The target is a DM13 domain-containing protein from Deinococcus, and the sequence used here may represent just one domain of it. The site spans several strands and neighboring loops, with exposed hydrophobic side chains among charged ones.

Target sequence: MTLPHTLSHSLLAAALLLLPSVAQTTPVPSKTVLASGPLLNLDGQEVGQVHLEQQDGRVYVQVRGAGRAAGANLELLVSASSRALRAGDHGGPGQGAIRISSIQRGDVRSLLPATLLPSSVRSVWVWCPAVKLPSARALLNRSAQ

Starting design, a 77-residue minibinder: SNSEYLKELEEENEYYMEEYEKELDELYEKFEELDDDLTDDEKIDKVLRKFFPNPDPPAFEIFYHLLKRFIKFKRKR

Here is the predicted structure of the unmutated complex.
Amino acid sequence: MTLPHTLSHSLLAAALLLLPSVAQTTPVPSKTVLASGPLLNLDGQEVGQVHLEQQDGRVYVQVRGAGRAAGANLELLVSASSRALRAGDHGGPGQGAIRISSIQRGDVRSLLPATLLPSSVRSVWVWCPAVKLPSARALLNRSAQ
Amino acid sequence: SNSEYLKELEEENEYYMEEYEKELDELYEKFEELDDDLTDDEKIDKVLRKFFPNPDPPAFEIFYHLLKRFIKFKRKR
């Protein structure tokens, strides 16, 4: 379990990781919502909400209401496009949606991979791999409320 | 706009119905065979439970929505 800790391959990397932080007061953590949108099912009914949130220098995709049935196997995808996903159509960056998490219970808070710019996330999808179709999607609006 | 979003969603649903047209046609035939005393939702539920005897719940929900939309398209003839 290593970061690409390129520096030293042992215990030491700790010293490098600590460089920035210690000198300052810890702020009261608050979340900044960068974008948000209602999570809509295939019939256009709102079943939940999606927030793209910044907290403590990291960005999270917060989903509420995904997969309300117990035991559901759903995947959380993010996409740079507002276009609909098609069956079997999700892949790497710039080609389609990128899977960032599994969803086991209706709410999930997932770290946005550092390789993705938060401003590039246009839509968030709840994907059902069993039938290769989305169960819901959210189109994100900036200037979140 | 909201109307643009709903139009795109409608186009998406048409695409998804095309992907599963054979399955939806089979389900529709079974739907038409059921007793007229049942509501559409009751018929859809019965047909899908036979098609998915132990379904992944989201797969069941997705097909419920697709079949319900498919039935509406068939009835508009």

All structures and shifts in binding described here are computed, not measured. The binder meets the target through helices 1 and 3. Each mutant is built from and compared with the current lead, initially the starting design.

The first mutant, P58E, replaces a helix 3 proline that rests against target Ala72, Leu74 and Cys128. Predicted binding moves downward. The glutamate hydrogen-bonds to the target's Arg68 backbone but gives up Cys128, and helix 1 loses some packing. A compact, nonpolar ring probably suits this patch better.

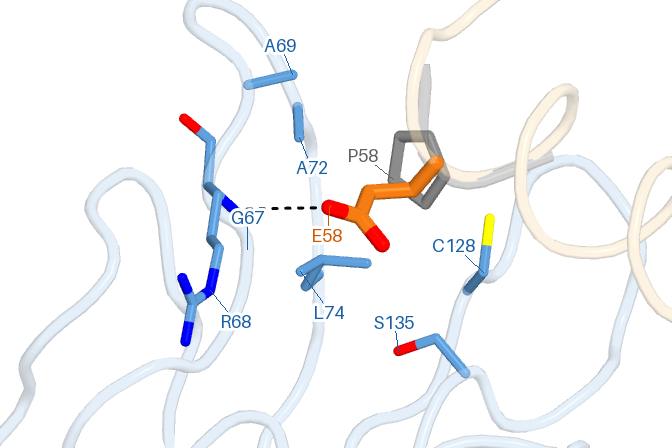
P58E beside target Arg68, Ala72, Leu74 and Cys128, with the old side chain gray, the new one orange and the target blue. The close-ups each come from a single predicted structure, whose polar contacts are dashed; the text counts only contacts that most of the models share.

Next, Y15H alters a helix 1 tyrosine lying against target Arg86, while L66P alters a helix 3 leucine that grazes target Leu133. Modelled binding is far down on the current lead, and no reliable complex emerges. Proline can disrupt a helix, but either change could be responsible.

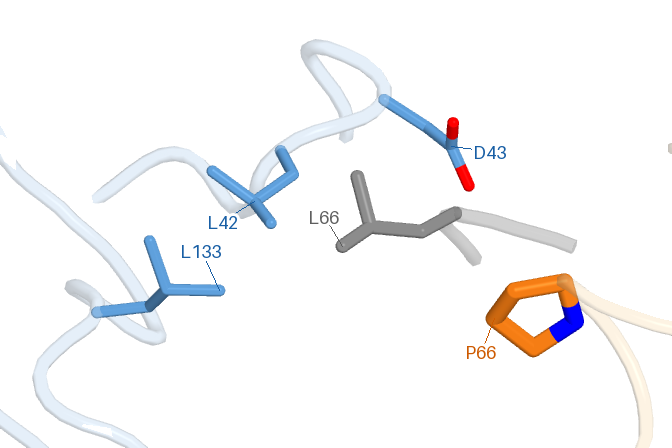
L66P, overlaid on the lead's pose, near target Leu42, Asp43 and Leu133.

Y16Q replaces a helix 1 ring that contacts target Leu42, Leu133 and Pro134 and hydrogen-bonds to the Leu85 backbone. Predicted binding deteriorates sharply, leaving the binder's placement uncertain. Glutamine can form hydrogen bonds, but likely cannot cover this hydrophobic surface.

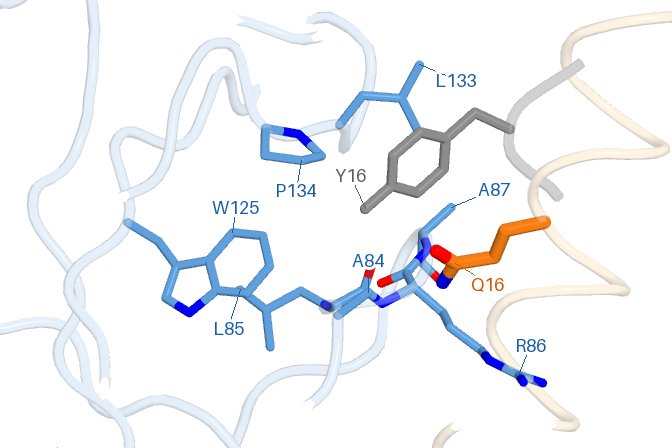
Y16Q, overlaid on the lead's pose, near target Leu85, Leu133 and Pro134.

L66F puts an aromatic ring where the binder's leucine brushes target Leu133. This mutant is predicted to perform far worse than the current lead, with no dependable docking. The ring may be too bulky.

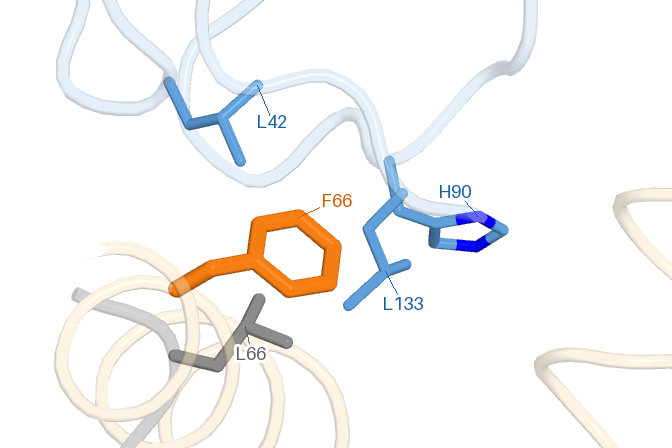
L66F near target Leu42, His90 and Leu133.

L66V instead shrinks that same lightly touching leucine. Computed binding heads steeply downward, again without a settled arrangement. Leucine's slight target contact does not explain such sensitivity to both larger and smaller residues; its shape may support the binder's own fold.

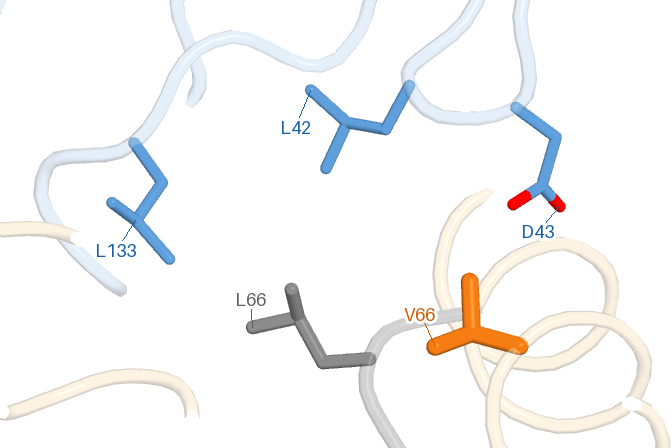
L66V, overlaid on the lead's pose, near target Leu42, Asp43 and Leu133.

N13D changes a helix 1 asparagine that hydrogen-bonds to the backbone of target Leu42. Predicted binding is down against the current lead. The aspartate only skims Leu42 and Asp43, and binder Tyr5 and Leu9 lose contacts. Aspartate lacks the amide hydrogen-bond donor, and Asp43 may repel its charge.

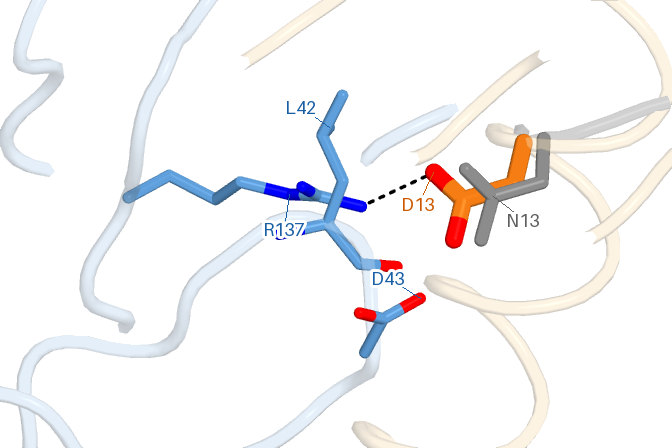
N13D near target Leu42, Asp43 and Arg137.

E23I changes a helix 1 glutamate with no lasting target contact, and the accompanying H65S changes a helix 3 histidine that touches and hydrogen-bonds to target Asp43. Modelled binding deteriorates greatly. With no credible complex to inspect, neither change can be singled out.

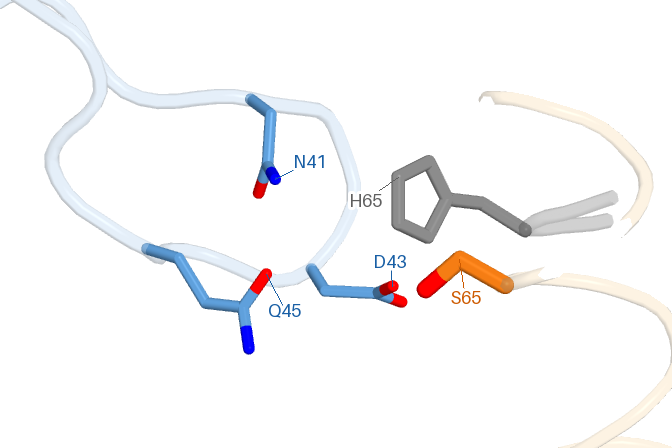
H65S, overlaid on the lead's pose, near target Asn41, Asp43 and Gln45.

H65D replaces the same partner of target Asp43, this time alone. The mutant is expected to perform much worse than the current lead, and its docking is unresolved. Facing one carboxylate with another plausibly trades a hydrogen bond for repulsion.

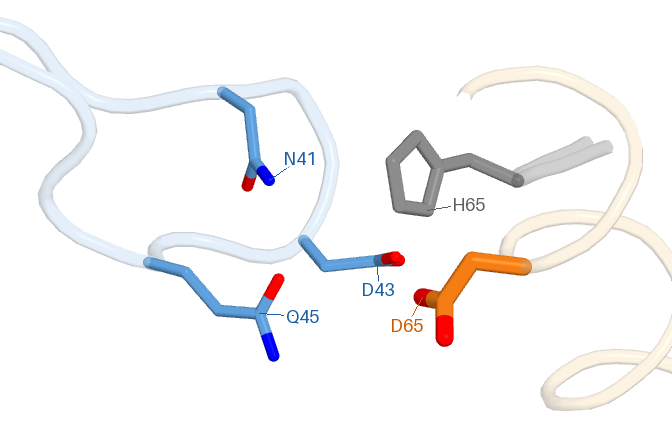
H65D, overlaid on the lead's pose, near target Asn41, Asp43 and Gln45.

Y20L removes a helix 1 tyrosine that leans on target Leu133 and hydrogen-bonds to the Val131 backbone. Predicted binding turns strongly downward, with no trustworthy placement. Leucine is hydrophobic, but has neither a flat ring nor a polar group to offer that backbone.

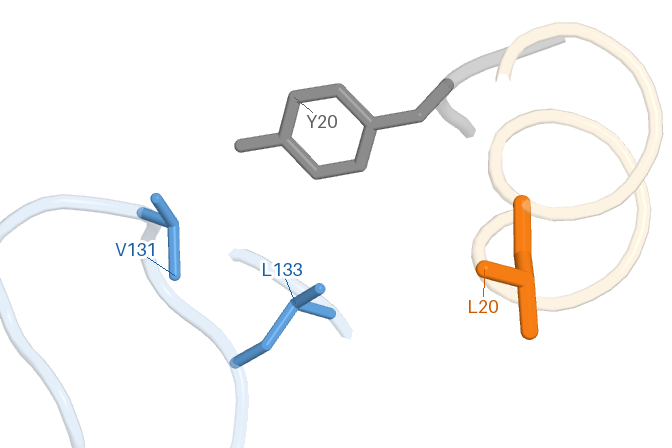
Y20L, overlaid on the lead's pose, near target Val131 and Leu133.

Y5H changes a helix 1 tyrosine that covers target Leu40, Arg137 and Leu139 and hydrogen-bonds to Arg137, while Y15T removes the ring beside target Arg86. Computed binding is far below the current lead's. The complex is poorly defined, and the two effects cannot be separated.

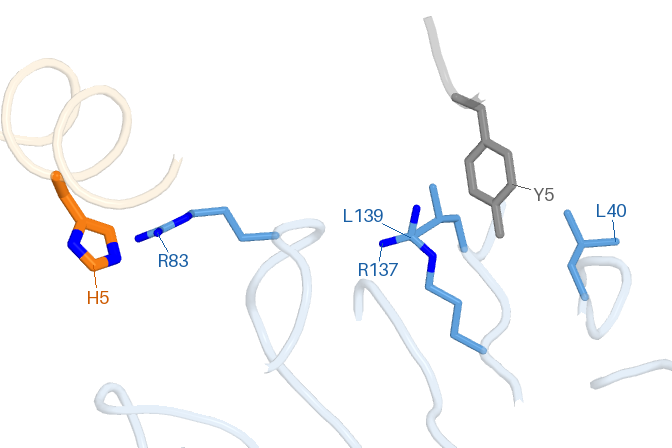
Y5H, overlaid on the lead's pose, near target Leu40, Arg137 and Leu139.

Y15I tests the tyrosine beside target Arg86 by itself. Predicted binding deteriorates severely, and no convincing complex forms. An aromatic face can lie favorably against arginine, which a branched aliphatic side chain probably cannot mimic.

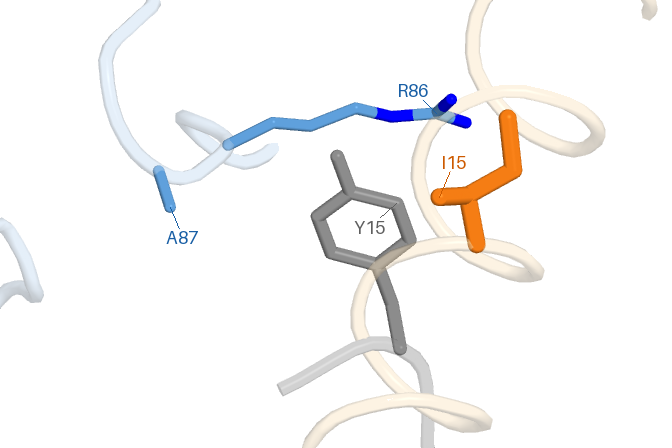
Y15I, overlaid on the lead's pose, near target Arg86 and Ala87.

Y5T removes the ring over target Leu40, Arg137 and Leu139, and H65S replaces the histidine bonded to target Asp43. This mutant is predicted to perform better and becomes the current lead, carrying both changes forward. Binder Thr5 merely grazes Leu40, while Ser65 keeps a hydrogen bond to Asp43. Binder Leu66 and Arg69 gain contacts with target Leu42, though Leu9 loses its own, and Tyr16 trades its Leu85 bond for packing on Ala84.

Smaller side chains may let the helices settle differently, but neither change earns the credit alone. Because Ser65 is tolerated here, the earlier loss with E23I may trace to the isoleucine or to that pairing.

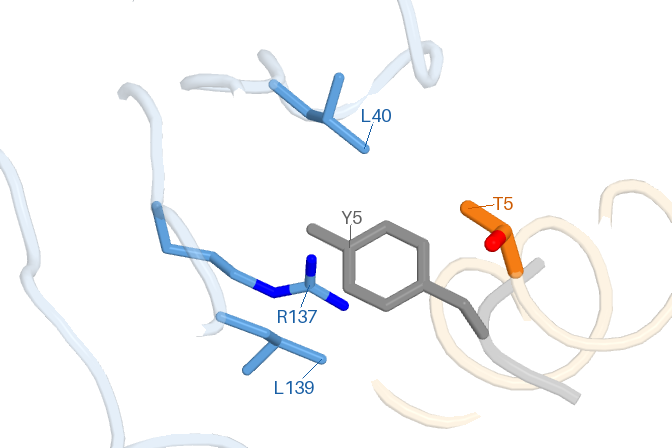
Y5T near target Leu40, Arg137 and Leu139.

Y20I again replaces the tyrosine that engages target Leu133 and the Val131 backbone. Modelled binding moves far downward, and the binder finds no clear position. Like leucine, isoleucine suggests that hydrophobicity alone is insufficient here.

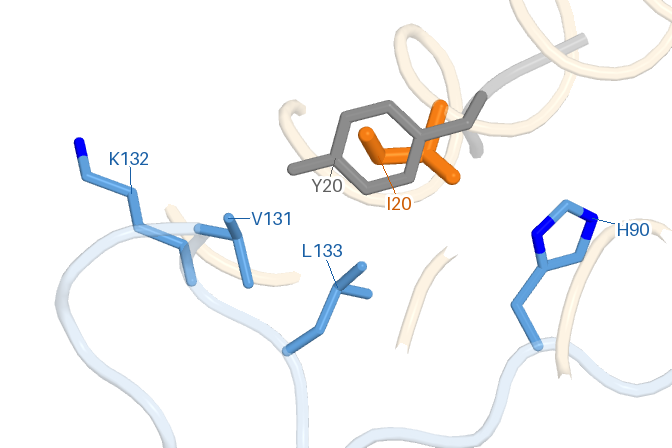
Y20I near target Val131, Lys132 and Leu133.

A59M enlarges a helix 3 alanine that sits against target Val131. Predicted binding is far down on the current lead, with the docking left in doubt. There is probably too little room for methionine.

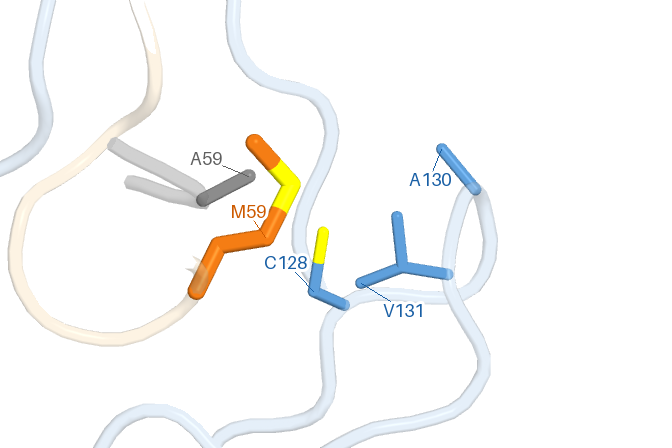
A59M near target Cys128, Ala130 and Val131.

L9I reshapes a helix 1 leucine that now only brushes target Leu40, Asn41, Gly44 and Arg137. Predicted binding improves, and the change joins the current lead. Isoleucine nestles against Leu40 and Gly44, while binder Ile62 picks up target Leu42. The two side chains are the same size, so branching nearer the backbone likely gives the closer fit.

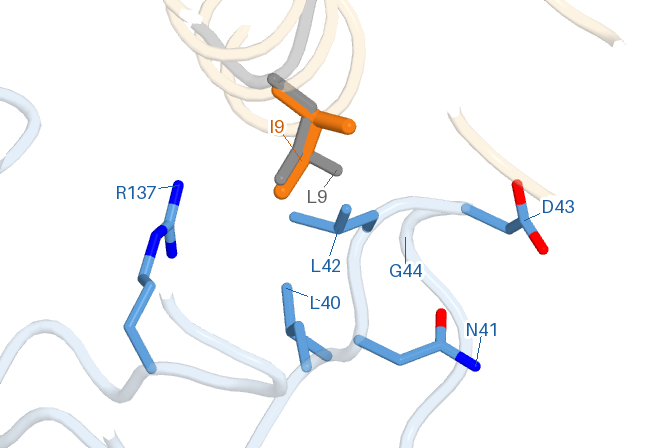
L9I near target Leu40, Asn41, Gly44 and Arg137.

Y15Q replaces a tyrosine that now contacts target Ala84 and Arg86 and hydrogen-bonds to the latter. The mutant is expected to perform far worse than the current lead, and yields no reliable complex. Polarity alone seems no better a substitute than isoleucine's hydrophobicity; tyrosine offers a broad ring and a hydroxyl together.

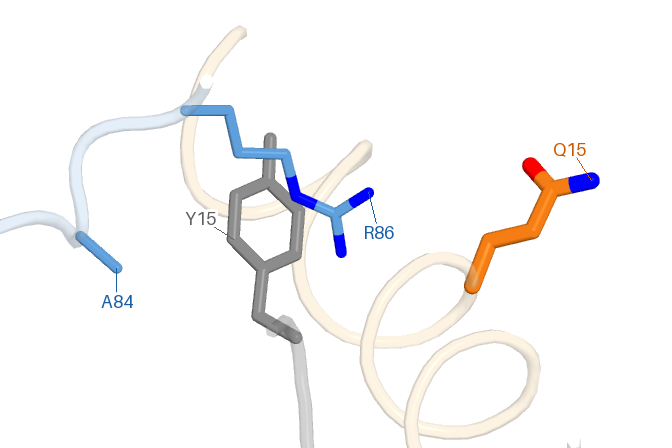
Y15Q, overlaid on the lead's pose, near target Ala84 and Arg86.

E12I removes a helix 1 glutamate that touches target Ala84 and forms a salt bridge with Arg137, while Y16Q removes the ring spanning target Leu42, Ala84, Leu133 and Pro134. Computed binding goes sharply downward. Binder Ile12 reaches Leu42, Ala84 and Trp125 but forfeits the salt bridge, and Gln16 retains only Leu133. Y16Q was costly alone in the starting design, so E12I's own effect is unclear, but its new packing provides no rescue.

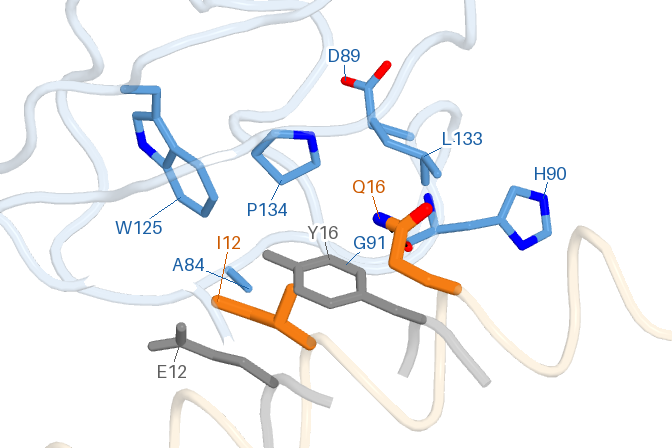
Y16Q and E12I near target Ala84, Trp125, Leu133 and Pro134.

Y20H puts a smaller ring in place of the tyrosine that meets target Leu133 and the Val131 backbone. Predicted binding is flat, so the current lead keeps tyrosine. Histidine touches target Lys132 and Leu133 and hydrogen-bonds to the Lys132 backbone instead. Binder Phe63 and Leu66 gain Leu133, while Ile62 loses Leu42 and Pro134. A ring able to bond to the backbone plausibly preserves what leucine and isoleucine could not.

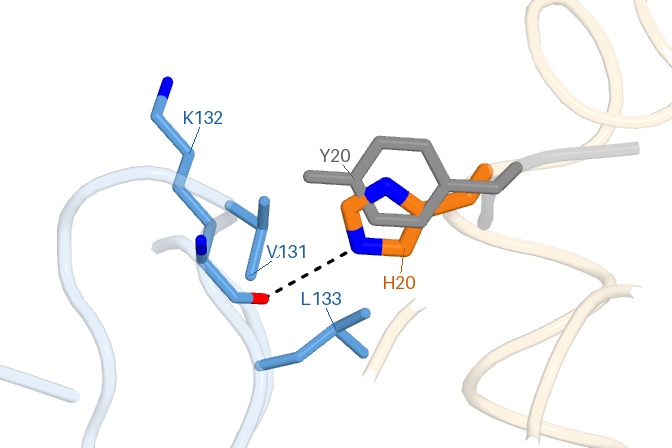
Y20H near target Val131, Lys132 and Leu133.

The best design overall carries Y5T, L9I and H65S. It is predicted to bind far better than the start, through a confidently modelled interface.

Final sequence: SNSETLKEIEEENEYYMEEYEKELDELYEKFEELDDDLTDDEKIDKVLRKFFPNPDPPAFEIFYSLLKRFIKFKRKR

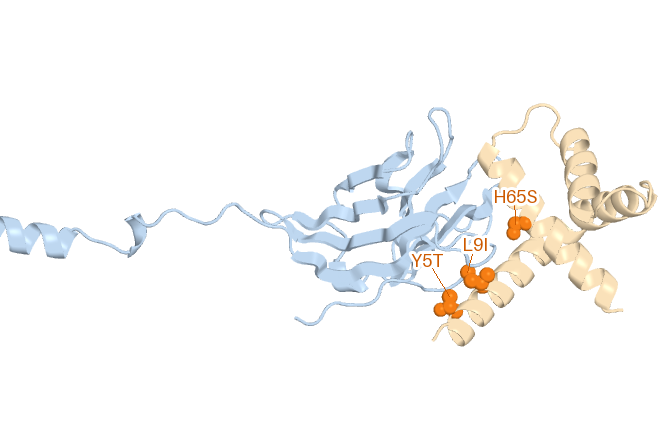
The final complex, with the target pale blue, the binder pale orange and side chains that differ from the start as orange spheres.

For this target, the predictions favor aromatic residues along binder helix 1: Tyr15 against target Arg86, Tyr16 over Leu42, Leu133 and Pro134, and tyrosine or histidine at position 20 to reach the backbone near Val131. They also favor Ile9 against Leu40 and Gly44, and Asn13 bonded to the Leu42 backbone. Binder Glu12 pairs with Arg137, though it was never changed alone.

On helix 3, they favor a compact Pro58, a small Ala59, leucine at 66 and a neutral hydrogen-bond donor at 65 facing target Asp43, with serine helping in combination with Thr5. The untested binder residues Ile62 and Phe63 cover target Val131, and Arg69 bonds to the Leu42 backbone. The predictions argue against acidic side chains at 13, 58 or 65, extra bulk at 59, reshaping Leu66, and stripping the rings from 15, 16 or 20.